Client: The target is a COG4315 family predicted lipoprotein from Rhodobacterales, or possibly one domain of it: MKTKMMIASALLALTTGVAMATPTIDVNTGIGPVVADEASGKTLYTFRKDRRGKSNCTGSCAASWPPFLVNGTAAANDGSKVIKRADGTLQWATAAGLPLYFWAGDSAAGDTKGDGVGGVWDAARR

The starting binder is an antibody Fv: VH: EVQLEESGGGLVTPGGSLRLSCAASGYTSSTDMMSWVRQTPEKRLEWVAFIYGGTGITSYPDTVKGRFTISRDDAKNTLYLQMSSLQSEDTAMYYCTRVDDDGDEYWGRGTTLTVSS VL: QAVVTQESALTTSPGETVTLTCRSSTGALKPFNPVNWVQEKPDHLFTGLIGAMNDRNAGVPVRFSGSLIGGKAALTITGAQTEDEAIYFCALQESKSFVFGGGTKLTVL

This is the structural model for those sequences.
Amino acid sequence: MKTKMMIASALLALTTGVAMATPTIDVNTGIGPVVADEASGKTLYTFRKDRRGKSNCTGSCAASWPPFLVNGTAAANDGSKVIKRADGTLQWATAAGLPLYFWAGDSAAGDTKGDGVGGVWDAARR
Amino acid sequence: EVQLEESGGGLVTPGGSLRLSCAASGYTSSTDMMSWVRQTPEKRLEWVAFIYGGTGITSYPDTVKGRFTISRDDAKNTLYLQMSSLQSEDTAMYYCTRVDDDGDEYWGRGTTLTVSS
Amino acid sequence: QAVVTQESALTTSPGETVTLTCRSSTGALKPFNPVNWVQEKPDHLFTGLIGAMNDRNAGVPVRFSGSLIGGKAALTITGAQTEDEAIYFCALQESKSFVFGGGTKLTVL
Repeated sequence: MKTKMMIASALLALTTGVAMATPTIDVNTGIGPVVADEASGKTLYTFRKDRRGKSNCTGSCAASWPPFLVNGTAAANDGSKVIKRADGTLQWATAAGLPLYFWAGDSAAGDTKGDGVGGVWDAARR
Repeated sequence: EVQLEESGGGLVTPGGSLRLSCAASGYTSSTDMMSWVRQTPEKRLEWVAFIYGGTGITSYPDTVKGRFTISRDDAKNTLYLQMSSLQSEDTAMYYCTRVDDDGDEYWGRGTTLTVSS
Repeated sequence: QAVVTQESALTTSPGETVTLTCRSSTGALKPFNPVNWVQEKPDHLFTGLIGAMNDRNAGVPVRFSGSLIGGKAALTITGAQTEDEAIYFCALQESKSFVFGGGTKLTVL
């Protein structure tokens, strides 16, 4: 349940970050349950060349596999759910710290066309 | 470096069955994408099966679906292709392939299947 | 299903730049389309060259590069060598299926 805070509760208690839930849902698909963007229903993917906390998909790679960016002013998590990209933007990650991406080849919610691409892209699983 | 060696090819009459094996050596992972690709006498390459991911999701073209089964034995580092109801158009050199986590694609040297009366 | 078309044969000379192309019958390829290139040498020696349109496999000489040119996938050999004489296949991946081209025989004289 998302509750919008009243304007009067904008007090600054910023010495510790508040952990944010990654905005994802599980979606049943033809390849089984996958993790998807809650807002759009689009499948999210992980890249086998990434490491915990580090995206190696930049430049033209990121054009094909757009990063799942943190929207708004969310505080960084403990490094297992949010990572910082080389350009300074923040990207959602799995609990294991693997950065999450969309696939430009998917057109609709429930598509999983990115799974298995190049042998190094996987639909994210819980 | 990964090395792949296929075996089990031979001569089979139409309707027969055969199992191909592909032994891997070197560093491998059970989550590597693994496949069987065949080269026909006309020199065309055709994908015939693949197995992917830790859960072992499989896929086949319609030409072999229901007749071919890809499987693996991770303890033996071996990929299999069980083929049944073989037809003359299945005559080919069969290769196993593997893609590692870096996206590097490896091929074996192939094993020949001939389906003939 | 898509038909993947390649030049049947090309001839080049040592030191020249040559480009092989790979076209899909279903339309122009996009940068995100997964295209692989493999090399076949005698006797039945297949070597992976390029994955994901432009990602060179480990150990493949830098003279090999993959790109997208005019809606076609392209394999460019910059400064061809005599050992590059081979048959080159492209493959389009669509989700969990693959379609191979007919192969290009490259002769280096």

What does the site look like?

Consultant: All structures and binding outcomes here are predictions from a modelled interface, not measurements. H: and L: mark the binder's heavy and light chains, each numbered sequentially; unprefixed residues are the target's.

The site centres on a glycine-rich stretch from Asp115 to Asp122, which both chains touch. The heavy chain also meets Ile31, Arg48 and Lys49, while the light chain reaches Lys49 and a patch formed by Ser64, Trp103, Ala104 and Gly105. The starting design is our initial running best.

Client: Judge the L:P31H plus L:D55S variant: does binding to the target drop?

Consultant: Yes, predicted binding drops sharply. L:Pro31 only grazes Ser64, but L:Asp55 in CDR-L2 forms a salt bridge with Lys49, which serine cannot replace. That may contribute, though the variant has no reliable pose and the edits cannot be separated.

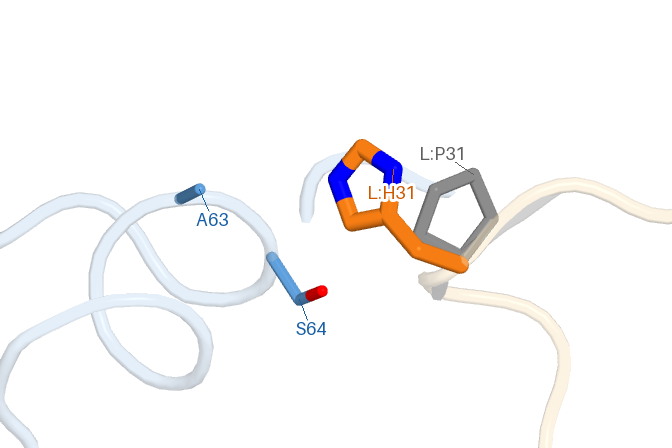
L:P31H overlaid on the earlier pose near Ala63 and Ser64, with the old side chain gray, the new one orange and target residues blue. Throughout, dashed lines are the polar contacts of just the one model drawn; some don't hold up in repeat predictions, and the text doesn't count them.

Client: Relative to the running best, would H:D32F with L:K96W be expected to raise or lower binding?

Consultant: Lower it, most likely by a lot. H:Asp32 lies at the edge of Arg48, and L:Lys96 brushes Ile31, Thr112 and Asp115. Both exchange charge for aromatic bulk, but without a dependable pose, the contacts cannot explain the loss.

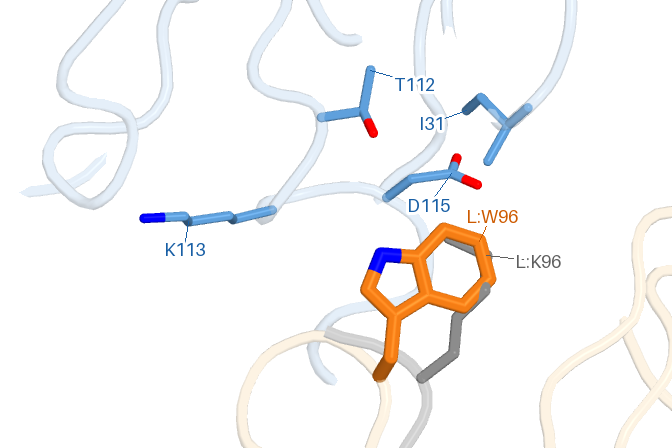
L:K96W with target Ile31, Thr112, Lys113 and Asp115.

Client: Comment on whether L:F32Y favours or disfavours binding.

Consultant: It disfavours binding in the prediction. L:Phe32 in CDR-L1 rests against Ser64, Trp103, Ala104 and Gly105. Tyrosine adds only a hydroxyl, which may be costly to bury there, although this variant's placement is uncertain.

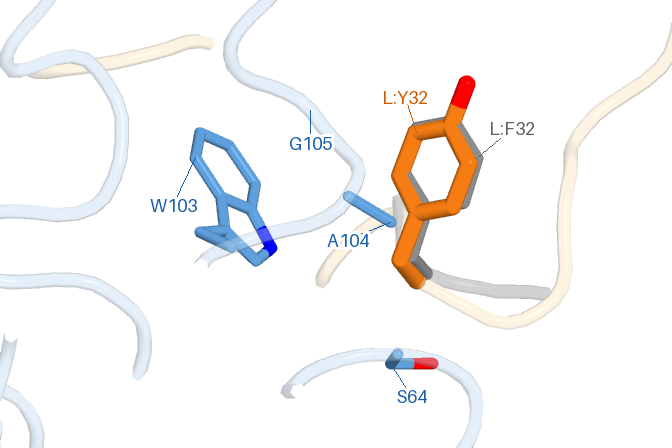
L:F32Y with target Ser64, Trp103, Ala104 and Gly105.

Client: Judge H:D100F: does binding drop?

Consultant: Yes, it is predicted to fall steeply. H:Asp100 in CDR-H3 hardly reaches Gly119 and Val120, and the variant cannot be placed with confidence. The aspartate might support the loop's shape, but its target contacts offer no explanation.

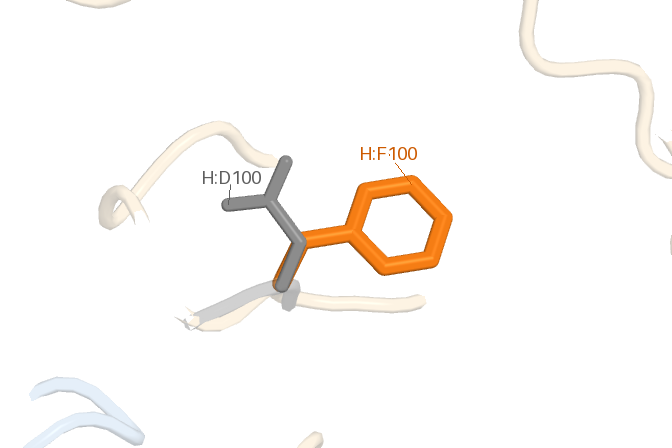
H:D100F overlaid on the earlier pose, with no target residue close enough to draw.

Client: Would L:F32R be expected to raise or lower binding?

Consultant: Lower it, most likely severely. A flexible, charged side chain replaces the ring lying against Trp103 and its neighbours, and no trustworthy pose emerges. Taken with the tyrosine result, this suggests the patch prefers a nonpolar ring.

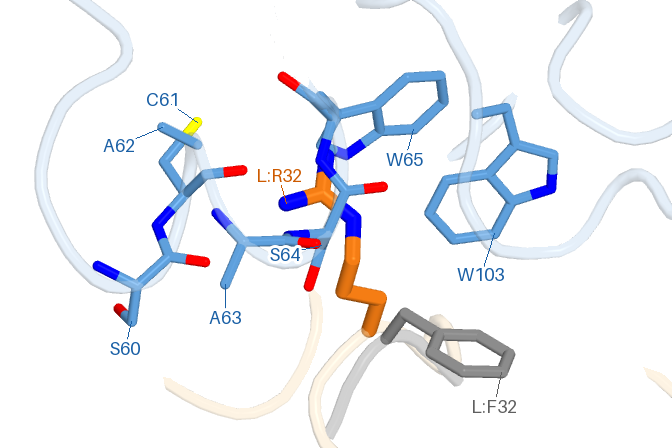
L:F32R overlaid on the earlier pose, with target Ser60 through Trp65 and Trp103.

Client: Does H:I57V with H:D101Y favour or disfavour binding?

Consultant: It favours predicted binding, and both edits enter the running best. H:Val57 in CDR-H2 keeps the contact isoleucine makes with Ile31. H:Tyr101 in CDR-H3 gives up aspartate's salt bridge with Arg48 but still lies against that residue. Aromatic rings can pair well with arginine's flat, charged end, a plausible benefit, though this trial isolates neither edit.

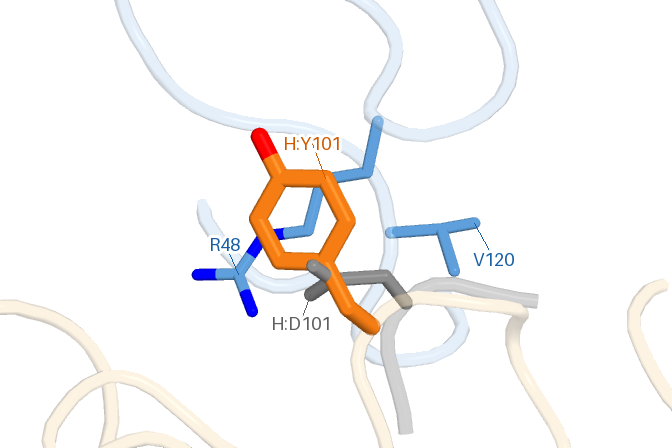
H:D101Y with target Arg48 and Val120.

Client: Judge L:F32Y together with L:S95A: does binding drop?

Consultant: Yes, the computed drop is large. In the running best, L:Phe32 covers its patch and makes a backbone hydrogen bond to Ser64, while L:Ser95 in CDR-L3 touches Lys113. The variant has no convincing pose. Tyrosine is already suspect, but the changed background prevents assigning the extra loss to alanine.

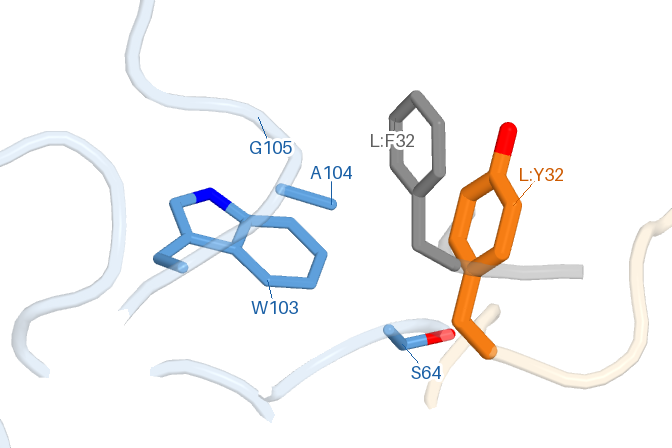
L:F32Y beside target Ser64, Trp103, Ala104 and Gly105.

Client: Relative to the running best, would H:G103D with L:N54K raise or lower binding?

Consultant: Lower it considerably, the prediction says. H:Gly103 skims Lys49 and Val120, and L:Asn54 skims Ser60. Replacing glycine could crowd or strain CDR-H3, and lysine adds charge at the rim, but no reliable pose is available to distinguish these possibilities.

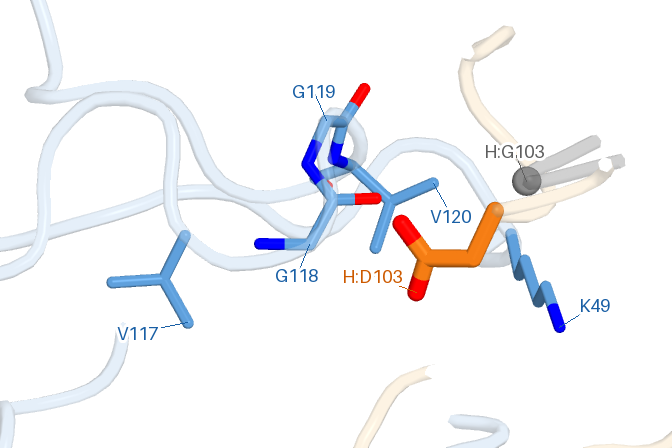
H:G103D overlaid on the earlier pose, with target Lys49 and Val117 through Val120.

Client: Comment on whether H:Y52D with L:P34G favours or disfavours binding.

Consultant: It strongly disfavours modelled binding. H:Tyr52 in CDR-H2 lies across the central stretch and hydrogen-bonds to Arg48, Asp122 and the Trp121 backbone; L:Pro34 sits against Val117. The new arrangement is unresolved. Aspartate might be repelled by Asp115 and Asp122, while glycine removes proline's packing surface and rigidity.

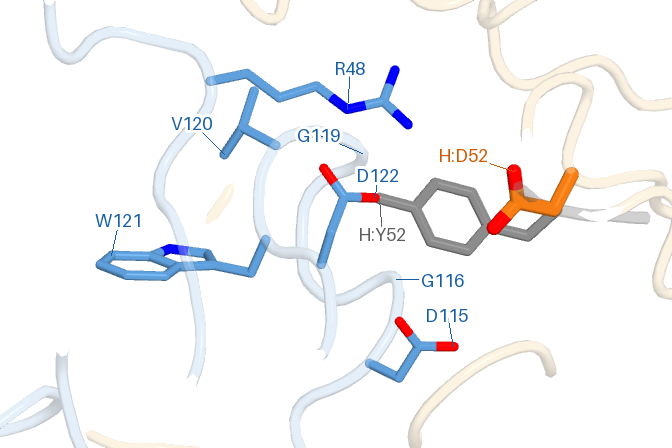
H:Y52D with target residues including Arg48, Asp115, Trp121 and Asp122.

Client: Judge the L:K96Y variant: does binding drop?

Consultant: No, predicted binding climbs, and the edit joins the running best. L:Lys96 in CDR-L3 hydrogen-bonds to the Thr112 backbone. Tyrosine instead nestles against Ile31 and Asp115 and hydrogen-bonds to the latter, so a ring with a polar tip seems to suit this mixed surface. Elsewhere, H:Thr31 gains a hydrogen bond to Arg48, while H:Val99 leaves Gly119 and L:Ser95 leaves Lys113.

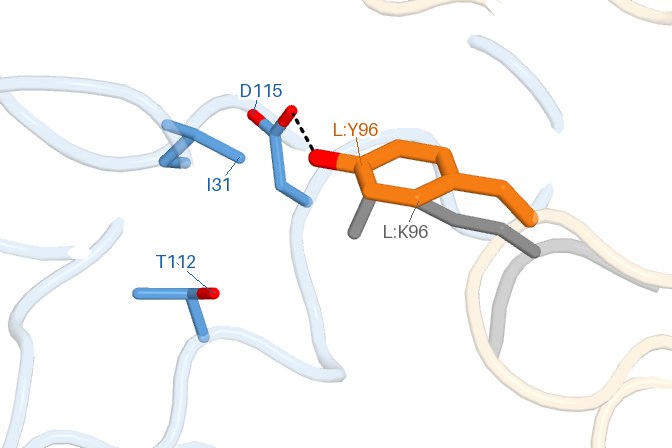
L:K96Y with target Ile31, Thr112 and Asp115.

Client: Would L:P34Y with L:Q93F be expected to raise or lower binding?

Consultant: Lower it, most likely by a wide margin. L:Tyr34 keeps proline's contact with Val117 and adds Gly118. L:Phe93 in CDR-L3 touches Gly116 and Val117, but loses glutamine's hydrogen bonds to the Gly116 and Gly118 backbone. H:Asp32 gains a salt bridge with Arg48, and H:Met33 reaches Gly116. Covering backbone polar groups without satisfying them may outweigh those additions, though either edit could be responsible.

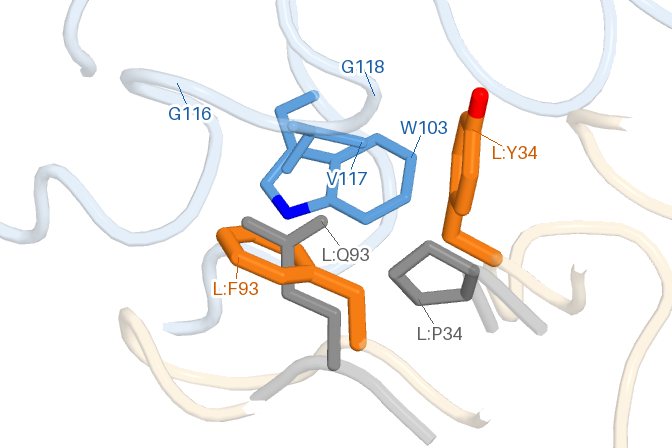
L:Q93F and L:P34Y with target Trp103, Gly116, Val117 and Gly118.

Client: Does H:D100K with L:F32Y favour or disfavour binding?

Consultant: It disfavours computed binding. H:Lys100 stays as marginal to Gly119 and Val120 as aspartate, and L:Tyr32 keeps phenylalanine's packing partners, so tyrosine can fit. H:Thr31 loses its added hydrogen bond to Arg48; otherwise the contacts reveal little.

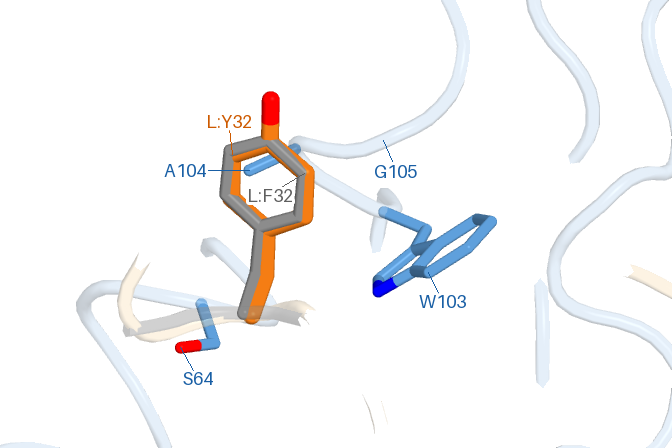
L:F32Y alongside target Ser64, Trp103, Ala104 and Gly105.

Client: Judge H:M33I plus H:V57G: does binding drop?

Consultant: Yes, a large drop is predicted. H:Ile33 in CDR-H1 still meets Gly119 as methionine does, but H:Gly57 has no side chain to hold Ile31. H:Tyr52 also stops packing against Arg48 and Gly119, and H:Thr31 loses its added bond to Arg48. The pair seems to loosen this whole side of the interface.

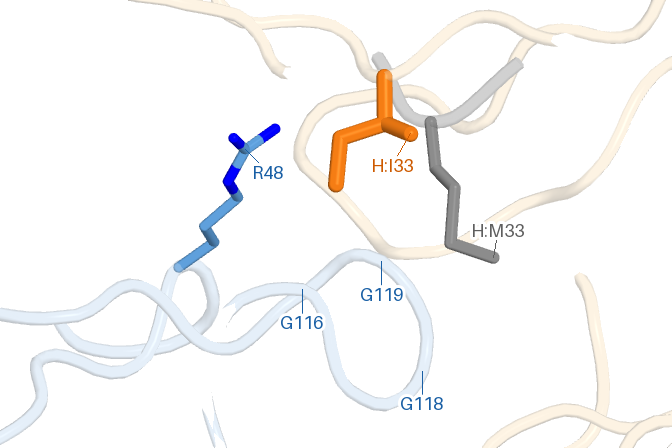
H:M33I with target Arg48, Gly116, Gly118 and Gly119.

Client: Relative to the running best, would H:G103P raise or lower binding?

Consultant: It is expected to lower it greatly. Glycine only brushes Gly118 and Val120, whereas proline presses against Val120, so added contact is no guarantee of improvement. As in the aspartate trial, CDR-H3 may need glycine's small size or backbone freedom here.

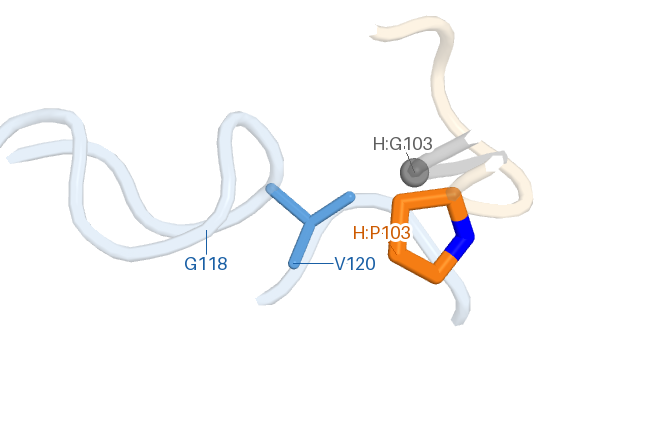
H:G103P with target Gly118 and Val120.

Client: Comment on whether H:Y52N with H:V57I favours or disfavours binding.

Consultant: It favours binding in the prediction, and both edits carry forward. The restored H:Ile57 keeps valine's contact with Ile31. H:Asn52 surrenders tyrosine's broad packing and hydrogen bonds, and scarcely reaches Arg48 and Asp122. H:Thr31 also loses its added bond to Arg48. However, H:Met33 now meets Arg48 and Gly116, and H:Val99 regains Gly119. A smaller, neutral residue may let its neighbours settle closer, but the contacts do not fully explain the gain, and neither edit is isolated.

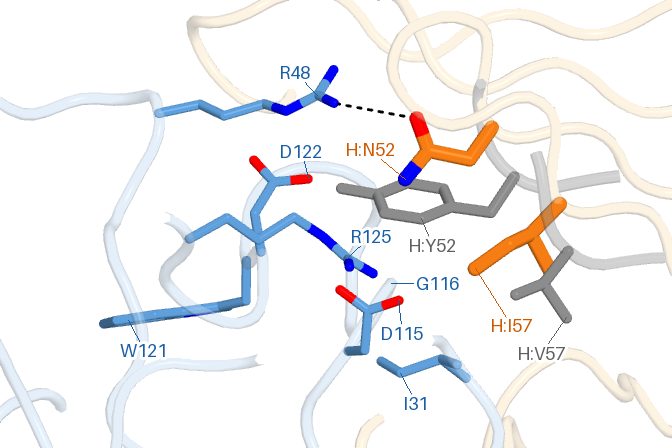
H:Y52N and H:V57I with target residues including Ile31, Arg48, Asp115 and Asp122.

Client: Judge L:P31N with L:Q93T: does binding drop?

Consultant: Yes, modelled binding drops heavily. L:Asn31 makes a backbone hydrogen bond to Ser64, which proline merely grazes. But L:Thr93 loses glutamine's hold on Gly116, Val117 and Gly118, and H:Ile57 leaves Ile31. New contacts from H:Asn52 to Asp122, L:Pro34 to Trp103 and L:Ser95 to Lys113 do not compensate. With the phenylalanine trial, this suggests glutamine's reach and amide both matter, although each trial includes another edit.

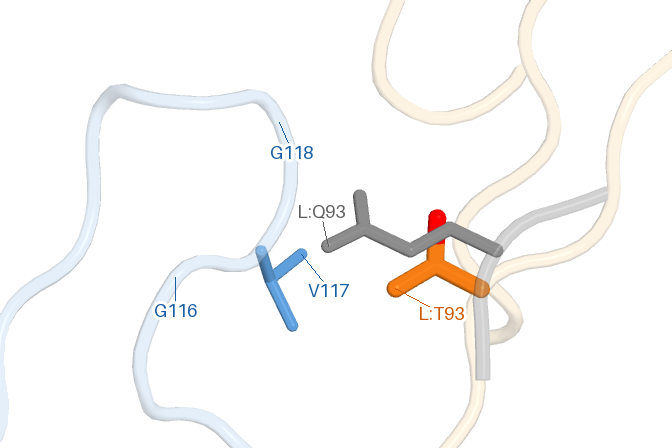
L:Q93T with target Gly116, Val117 and Gly118.

Client: Would H:T31S with H:I57P be expected to raise or lower binding?

Consultant: Lower it, most likely. H:Ser31 preserves threonine's backbone hydrogen bond to Arg48, but H:Pro57 largely withdraws from Ile31. H:Met33 loses Arg48, L:Gln93 loses Val117, and the salt bridge between L:Asp55 and Lys49 disappears. Proline may reshape CDR-H2 and shift the wider fit, though serine could contribute.

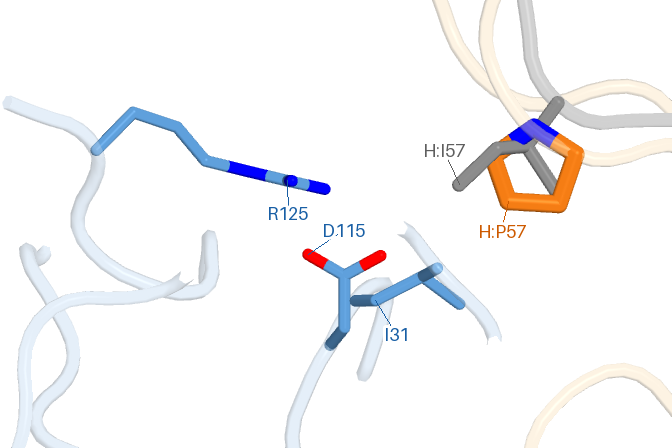
H:I57P with target Ile31, Asp115 and Arg125.

Client: Which design comes out best overall?

Consultant: The one carrying H:Y52N, H:D101Y and L:K96Y, with H:Ile57 back as it starts. It is predicted to bind far better than the starting design, with a confidently modelled interface: VH: EVQLEESGGGLVTPGGSLRLSCAASGYTSSTDMMSWVRQTPEKRLEWVAFINGGTGITSYPDTVKGRFTISRDDAKNTLYLQMSSLQSEDTAMYYCTRVDYDGDEYWGRGTTLTVSS VL: QAVVTQESALTTSPGETVTLTCRSSTGALKPFNPVNWVQEKPDHLFTGLIGAMNDRNAGVPVRFSGSLIGGKAALTITGAQTEDEAIYFCALQESYSFVFGGGTKLTVL

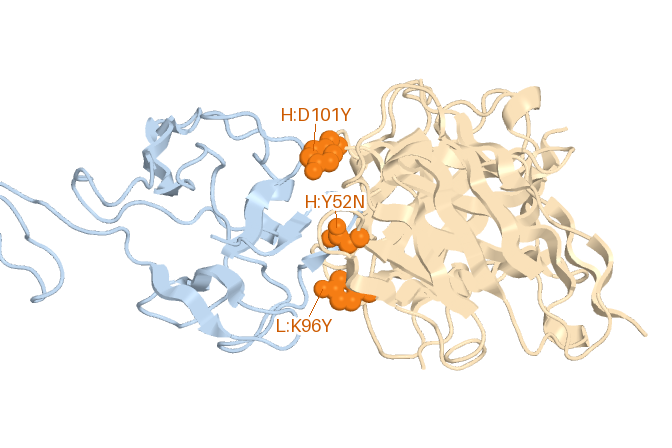
The whole final complex, with the target pale blue, the binder pale orange and side chains that differ from the start as orange spheres.

Client: What does this target want from a binder?

Consultant: The predictions favour a close fit over the glycine-rich stretch, where the target offers mostly backbone. L:Gln93 supplies hydrogen bonds to Gly116 and Gly118, surrounded by nonpolar packing from H:Met33, H:Val99 and L:Pro34.

Around that centre, they favour aromatic rings matched to their surroundings: nonpolar L:Phe32 by Trp103, L:Tyr96 against Ile31 and Asp115, and H:Tyr101 against Arg48. Only the gain from L:Tyr96 is isolated. A branched hydrophobic residue such as H:Ile57 suits Ile31, and small, neutral H:Asn52 is accommodated. At the rim, the best design pairs L:Asp55 with Lys49 and L:Asn54 with Ser60, and keeps backbone hydrogen bonds from H:Thr31 to Arg48 and H:Asp102 to Lys49.

The predictions argue against tyrosine or arginine in place of L:Phe32, and against replacing H:Asp100 or H:Gly103 just because they make little contact. More tentatively, since the evidence comes from paired edits, they disfavour replacing L:Gln93 or L:Pro34, putting aspartate at H:52, or putting glycine or proline at H:57.